# Substitutions in a nanobody against Cas2

The nanobody covers a patch of the CRISPR-associated endoribonuclease Cas2 from Aquificota where an arginine-rich helix leads into a β-strand, with loops alongside. The structures and outcomes described here are a model's predictions, plausible but not measured.

Target sequence: MKYVVAYDISETPVRVKVSRLLSRYGFRIQLSVFYLPDISEAEVDALYRNIKKLVNPRTDRVFFYPIQQVDIFEGYPFESPEVLLL

Starting nanobody: QVQLQESGGGLVQAGGSLRLSCAASGTIDDIDNMGWYRQAPGKERELVAGISGLGTALYADSVKGRFTISRDNAKNTVYLQMNSLKPEDTAVYYCAVGGLGTGGDDYDKFYWGQGTQVTVSS

This is the structural model for those sequences.
Amino acid sequence: MKYVVAYDISETPVRVKVSRLLSRYGFRIQLSVFYLPDISEAEVDALYRNIKKLVNPRTDRVFFYPIQQVDIFEGYPFESPEVLLL
Amino acid sequence: QVQLQESGGGLVQAGGSLRLSCAASGTIDDIDNMGWYRQAPGKERELVAGISGLGTALYADSVKGRFTISRDNAKNTVYLQMNSLKPEDTAVYYCAVGGLGTGGDDYDKFYWGQGTQVTVSS
Repeated sequence: MKYVVAYDISETPVRVKVSRLLSRYGFRIQLSVFYLPDISEAEVDALYRNIKKLVNPRTDRVFFYPIQQVDIFEGYPFESPEVLLL
Repeated sequence: QVQLQESGGGLVQAGGSLRLSCAASGTIDDIDNMGWYRQAPGKERELVAGISGLGTALYADSVKGRFTISRDNAKNTVYLQMNSLKPEDTAVYYCAVGGLGTGGDDYDKFYWGQGTQVTVSS
């Protein structure tokens, strides 16, 4: 199955943990957006439960979107090593 | 800091094969996604292949079935096996590691190698 996961997480340590969990199964395609190109329903459920334990529902949002495909990875340029995102 | 060293580029005839390697070194506690990008003269840098932390691969449509990405986590190394090469595959190929933070608020930084030239003659 294919998913897009988008999040808005206030606390940096939580945000880092969530991005690391998502990076196990998929790829960052925008700052807070991951594409999961090949994930099972059981893995999505486990991932959702693990993320839910980490986030604060008062300040944080995490959405899982089942999708058909992502057609392109252009439009948001990746930075070169000599240009750092701060 | 992360340093990336690509190798394996060169000149090859159409239909031939090359294997690119990229070794990551430096202060790395967690390696997220690794991948290969390419840039032909006058074109934007484009994704060729990516590999997730657990080994899920993603390919550009133009290389599916011809290229295979793999990783060796013990060596922090990513590979790109390129078969059935075409002149349109001619580009500088860049290794990349993305989604890696150094701590603090900078969790979307990418590290790039210097690139390795691949030239496919007709």

Residues are numbered sequentially along each chain, not by an antibody scheme. Every substitution is in the nanobody, and each mutant is compared with the baseline, the best design up to that point.

## 1. Phe110Asp

Phe110, in CDR3, has no steady contact with the target. The mutant ranks level with the baseline and is set aside. Aspartate finds no partner either, although the pose shifts and binder Asp32 gains a salt bridge to target Arg20.

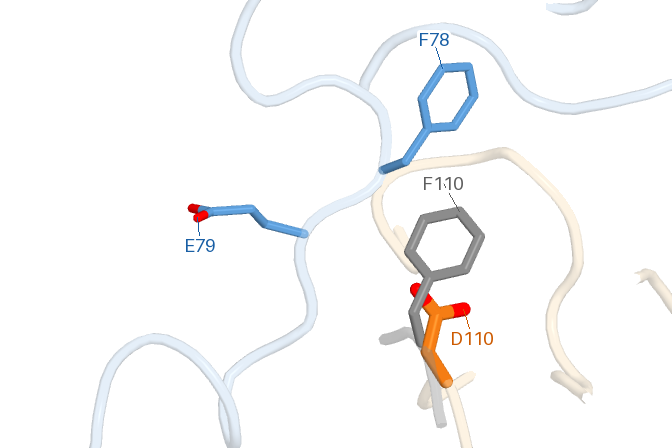
Phe110Asp near target Phe78 and Glu79, with the old side chain gray, the new one orange and target residues blue. These views use one predicted model apiece and draw its polar contacts as dashes; the text follows the consensus of the predictions, so the two can differ.

## 2. Lys109Tyr

Lys109, in CDR3, only grazes target Leu85. With tyrosine the ranking is essentially unchanged, and the baseline stays. The ring rests on target Pro81 in a shifted pose, a contact apparently worth little.

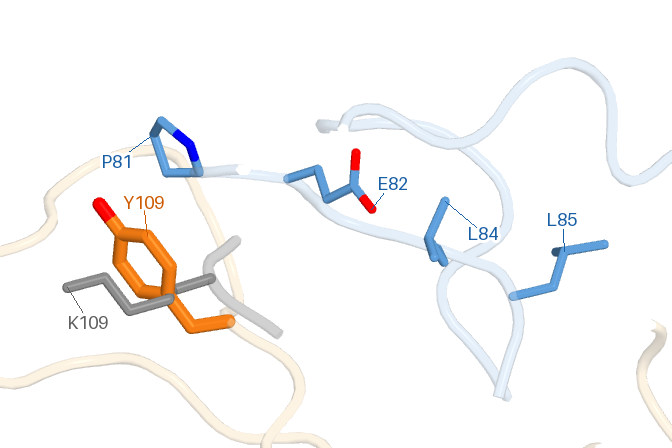
Lys109Tyr near target Pro81, Glu82, Leu84 and Leu85.

## 3. Gly53Trp

Gly53, in CDR2, forms a backbone-to-backbone hydrogen bond with target Ser23. The mutant is inferior by the score, and the model cannot place it reliably. An indole ring is probably too large for a position so close to the helix.

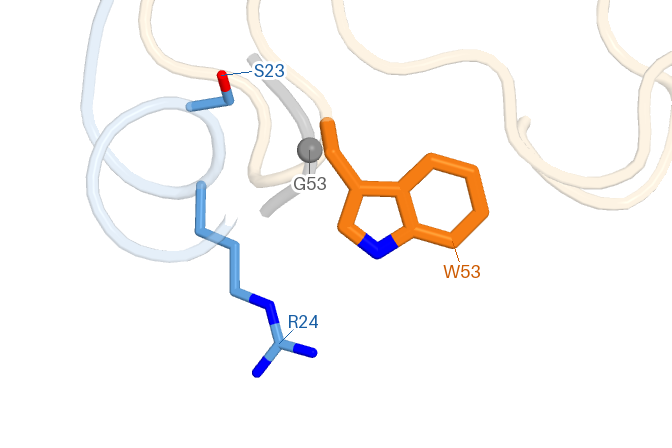
Gly53Trp beside target Ser23 and Arg24.

## 4. Asn33Gln, Gly53Thr, Asp108Val and Lys109Tyr

Asn33, in CDR1, hydrogen-bonds to the backbone of target Ser23 and Gly26 and lies against Phe27. Gly53 bonds to target Ser23, while Asp108 brushes target Arg28 and Leu85, and Lys109 brushes Leu85.

This mutant ranks far higher and becomes the baseline. In its shifted pose, Gln33 keeps target Phe27 and bonds to the backbone of Arg28. Thr53 retains the backbone bond, adding packing and a side-chain hydrogen bond to target Ser23. Val108 settles against target Arg28 and Leu31, whereas Tyr109 scarcely reaches Val83. Closer polar and nonpolar fit may both contribute, but no single substitution can be credited.

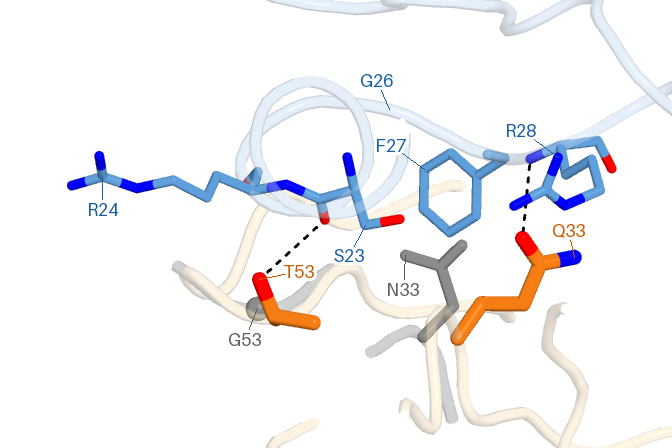
Asn33Gln and Gly53Thr along target Ser23 to Arg28.

## 5. Leu54Phe, Ala57Arg, Leu100Ile and Tyr111Ile

Leu54, in CDR2, bonds to the backbone of target Arg24 and lies against Arg24 and Tyr25. Ala57 has no steady contact, Leu100 leans on target Arg28, and Tyr111 on target Leu85.

The combination ranks far lower and is dropped. Phe54 meets target Ser23 and Arg24 but loses the backbone bond. Arg57 makes only glancing contact, Ile100 keeps target Arg28, and Ile111 has no steady partner. The shifted pose also breaks the bonds from binder Asp30 to target Arg20 and from binder Ser52 to target Arg24, losses that may outweigh its new contacts.

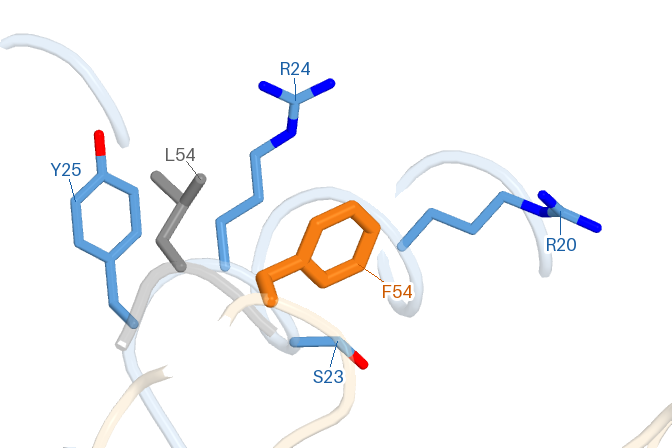
Leu54Phe near target Arg20, Ser23, Arg24 and Tyr25.

## 6. Leu54Gly

Here Leu54 alone is replaced, removing the side chain that contacts target Arg24 and Tyr25. The mutant is superior by the score and is carried forward. Gly54 preserves the backbone bond to Arg24, and a shift brings binder Trp112 against target Phe78 and Glu79. Glycine's flexibility may let the loop seat more comfortably.

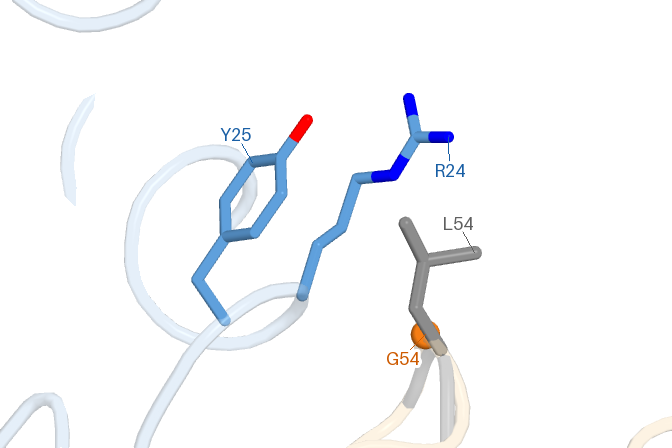
Leu54Gly beside target Arg24 and Tyr25.

## 7. Ser52Glu, Thr56Val, Tyr107Ile and Phe110Val

Ser52 hydrogen-bonds to the backbone of target Arg24 and touches Gly26. Thr56 rests on target Tyr25 and Pro37, Tyr107 grazes target Leu31, and Phe110 now meets target Tyr76.

The mutant ranks far below the baseline, with no trustworthy pose. Replacing a small hydrogen-bond donor with a long carboxylate at position 52 is a plausible cause, though not an isolated one.

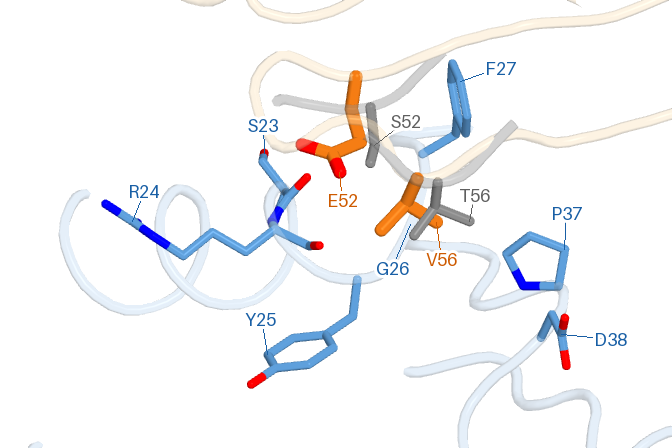
Ser52Glu and Thr56Val near target Ser23 to Phe27, Pro37 and Asp38.

## 8. Gly55Ile

Gly55, in CDR2, makes only faint contact with target Arg24. Isoleucine gives a far lower ranking and is not kept. Its own contact is equally faint; elsewhere, binder Ser52 gains target Phe27 and binder Trp112 loses target Glu79. These changes hardly explain the drop, but a β-branched residue may strain a turn that suits glycine.

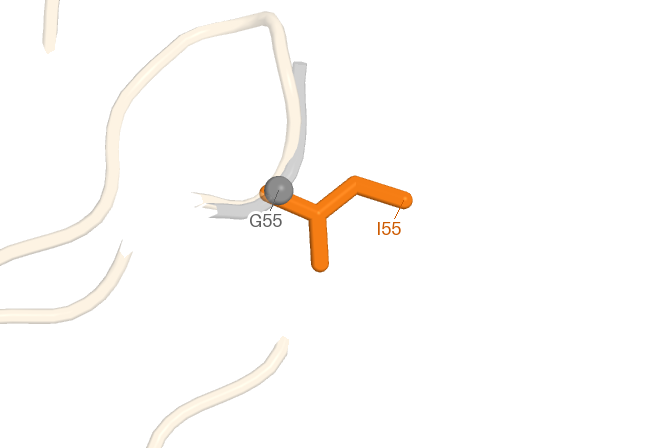
Gly55Ile, with no target residue near enough to be drawn.

## 9. Asp32Glu

Asp32, in CDR1, lies against target Ser23 and forms a salt bridge with Arg28. The mutant ranks higher and becomes the baseline. Glu32 has the same partners, and binder Trp112 loses target Glu79, so the contacts do not explain the gain. The extra methylene may allow better salt-bridge geometry.

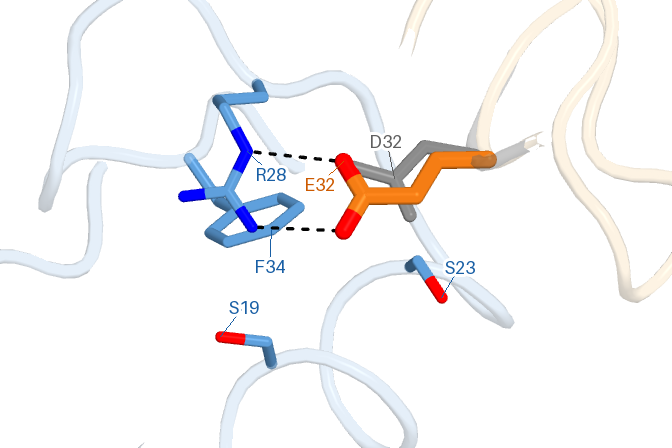
Asp32Glu among target Ser19, Ser23, Arg28 and Phe34.

## 10. Leu100Arg

Leu100, in CDR3, leans on target Arg28. The score rates the mutant about equal, so leucine stays. In a shifted pose, Arg100 contacts target Val16 but approaches the like charges of Arg20 and Arg28. Packing and repulsion may roughly cancel.

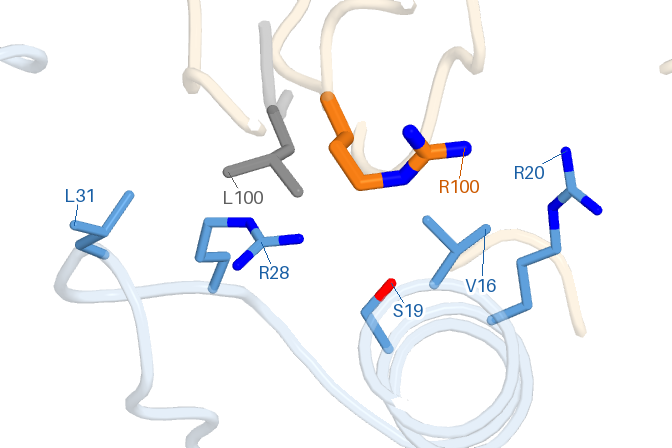
Leu100Arg among target Val16, Ser19, Arg20, Arg28 and Leu31.

## 11. Glu32Trp, Ile51Phe, Thr56Asp and Asp106Glu

Glu32 and Asp106 form salt bridges with target Arg28 and Arg15, respectively. Ile51 skims target Phe27, and Thr56 rests on target Tyr25 and Pro37.

This mutant is far inferior by the score, and its placement is uncertain. Tryptophan cannot supply the charge pairing of Glu32, and aspartate may suit the ring contacts of Thr56 poorly, but the effects cannot be separated.

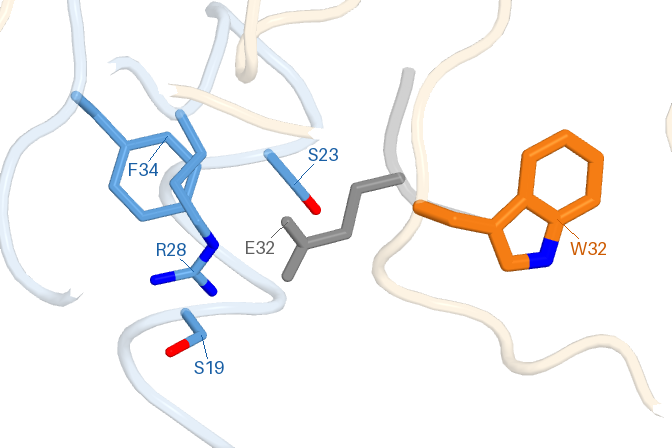
Glu32Trp, laid onto the earlier design's pose, near target Ser19, Ser23, Arg28 and Phe34.

## 12. Gly54Tyr, Leu58Val, Leu100Pro and Val108Ser

Gly54 bonds to the backbone of target Arg24, and Leu58, in CDR2, sits against target Phe27, Tyr35 and Pro37. Leu100 and Val108 flank target Arg28, with Val108 also touching Leu31.

The ranking falls far below the baseline. The pose shifts, and Tyr54 adds a hydrogen bond to target Arg24 and packing with Arg24 and Tyr25. However, Val58 loses target Tyr35, while Pro100 and Ser108 barely reach their former partners. Thinner nonpolar packing and the loss of glycine could both matter.

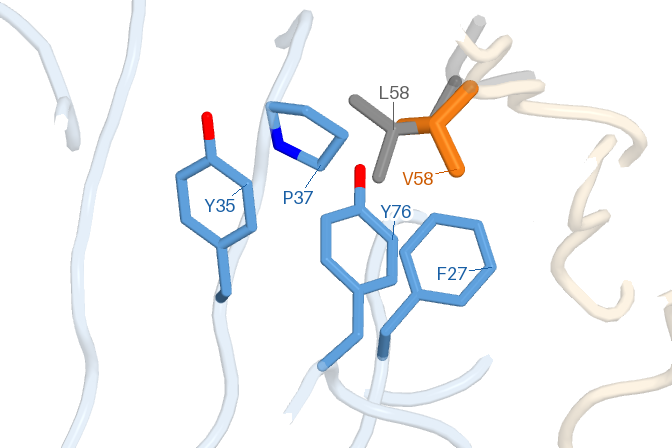
Leu58Val near target Phe27, Tyr35, Pro37 and Tyr76.

## 13. Thr56Val

Thr56, in CDR2, contacts target Tyr25 and Pro37. The mutant ranks alongside the baseline and is not adopted. Valine, nearly the same shape, keeps both partners, suggesting that the hydroxyl is dispensable. This substitution is therefore unlikely to explain mutant 7 by itself.

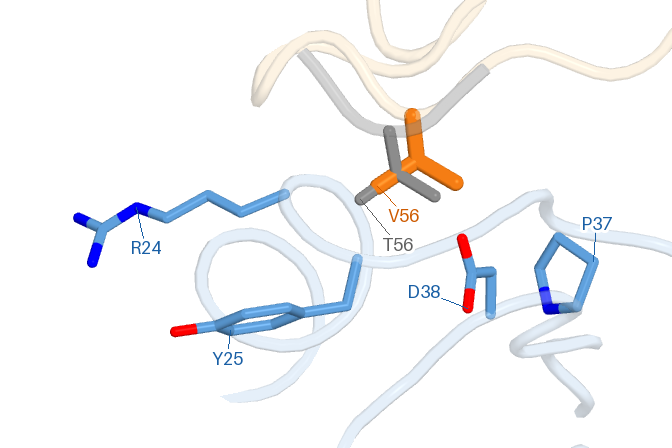
Thr56Val near target Arg24, Tyr25, Pro37 and Asp38.

## 14. Leu58Arg

Leu58 occupies the patch formed by target Phe27, Tyr35 and Pro37. With arginine the design ranks lower, so leucine remains. Arg58 keeps Phe27 and forms a salt bridge with target Glu74 but leaves Tyr35 and Pro37. The shift also costs binder Gln33 its packing with target Arg28. The new ion pair apparently cannot replace the lost packing.

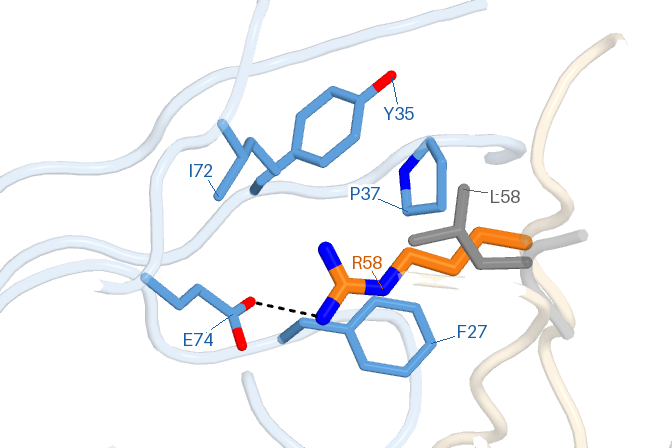
Leu58Arg near target Phe27, Tyr35, Pro37, Ile72 and Glu74.

## 15. Asp30Ala, Glu32Gly, Ile51Val and Ser52Asp

Asp30 and Glu32 pair with target Arg20 and Arg28. Ile51 grazes target Phe27, and Ser52 bonds to the backbone of target Arg24.

By the score the mutant is far inferior, and no dependable pose emerges. Removing these CDR1 charges while replacing the serine hydroxyl probably leaves the loops poorly anchored, though each substitution's share is unknown.

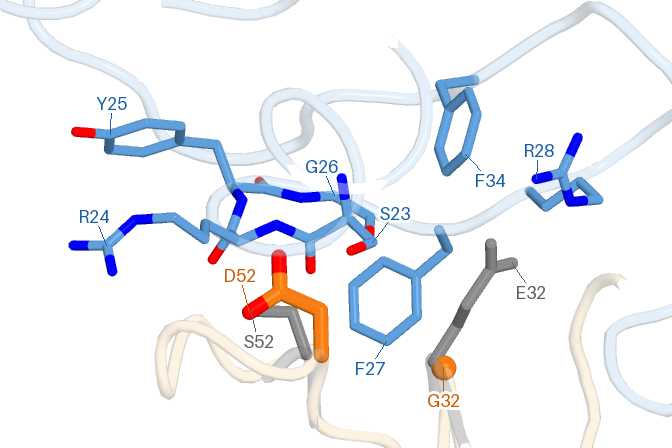
Ser52Asp and Glu32Gly, laid onto the earlier design's pose, near target Ser23 to Arg28 and Phe34.

## 16. Gly54Glu

Gly54 holds target Arg24 through its backbone alone. The mutant ranks far lower and is discarded. Glu54 keeps that bond and adds packing and a salt bridge with Arg24, but the pose shifts and binder Ser52 leaves target Gly26. As with leucine, a side chain here may hinder the loop's fit more than its contacts help.

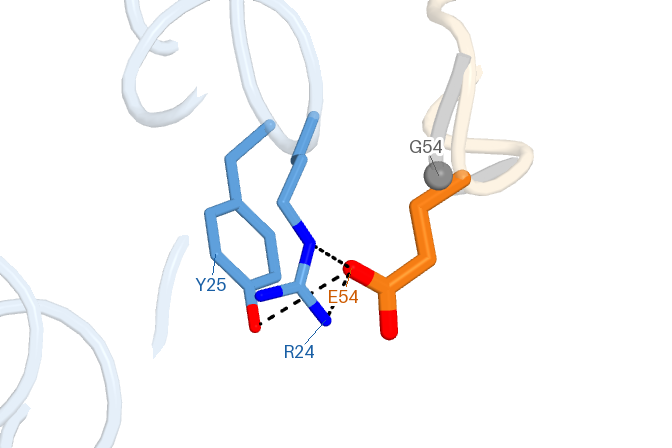
Gly54Glu beside target Arg24 and Tyr25.

## 17. Glu32Gln, Met34Arg, Gly50Asn and Leu100Asp

Glu32 pairs with target Arg28 and touches Ser23, while Leu100 leans on Arg28. Met34 has no steady contact, and Gly50 brushes target Phe27.

The mutant ranks lower, leaving the baseline in place. Gln32 hydrogen-bonds to target Ser19 and Arg28, Asn50 meets target Phe27, and Arg34 finds no partner. Asp100 bonds to target Ser19 and forms salt bridges with Arg20 and Arg28, but the CDR1 bridges to those arginines disappear in the shifted pose. Relocating the charge pairing may be a poor exchange, although the other substitutions could be responsible.

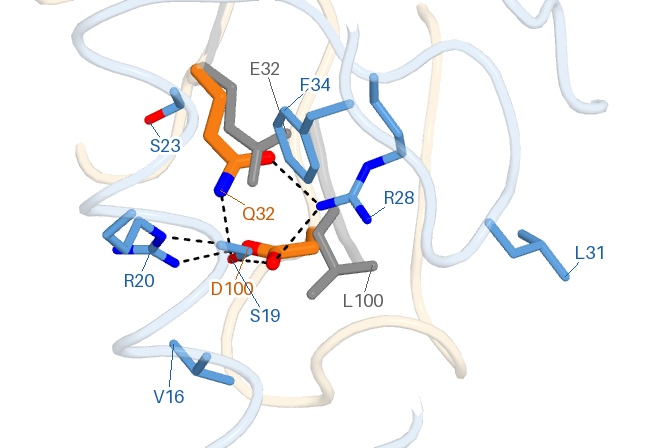
Glu32Gln and Leu100Asp near target Ser19, Arg20, Ser23 and Arg28.

## What this target asks of a binder

The best design is mutant 9, which carries Asp32Glu, Asn33Gln, Gly53Thr, Leu54Gly, Asp108Val and Lys109Tyr. It ranks far above the start, and its interface is predicted with confidence.

Final nanobody: QVQLQESGGGLVQAGGSLRLSCAASGTIDDIEQMGWYRQAPGKERELVAGISTGGTALYADSVKGRFTISRDNAKNTVYLQMNSLKPEDTAVYYCAVGGLGTGGDDYVYFYWGQGTQVTVSS

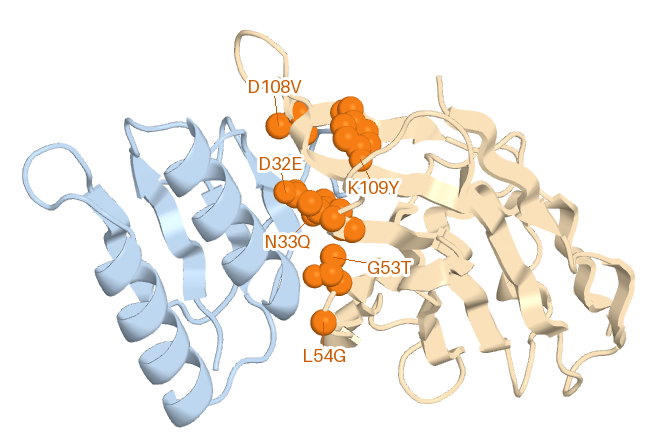
The final complex, with the target pale blue, the binder pale orange and side chains that differ from the start as orange spheres.

The predictions favor a binder with acidic residues facing the target's arginines: Asp30 to Arg20, Glu32 to Arg28 and Asp106 to Arg15. They also favor a compact CDR2, whose Ser52, Thr53 and Gly54 bond to the backbone of target Ser23 and Arg24, with glycine retained at 55. Binder Gln33 extends this backbone recognition to target Arg28.

Nonpolar contacts complete the modelled interface. Binder Leu58 covers target Phe27, Tyr35 and Pro37, with threonine or valine acceptable at 56. Binder Val108 and Leu100 lie against target Arg28, though 100 tolerates arginine. Binder Tyr37, Leu47 and Phe110 meet the target loop from Tyr76 to Phe78.

The predictions argue against great bulk at binder position 53, replacing the glycines at 54 and 55, and trading the packing at 58 for charge. Less certainly, because the substitutions come only in groups, they disfavor an acid at 52 and removal of the CDR1 acids. An added salt bridge is not expected to help if it displaces the fit around it.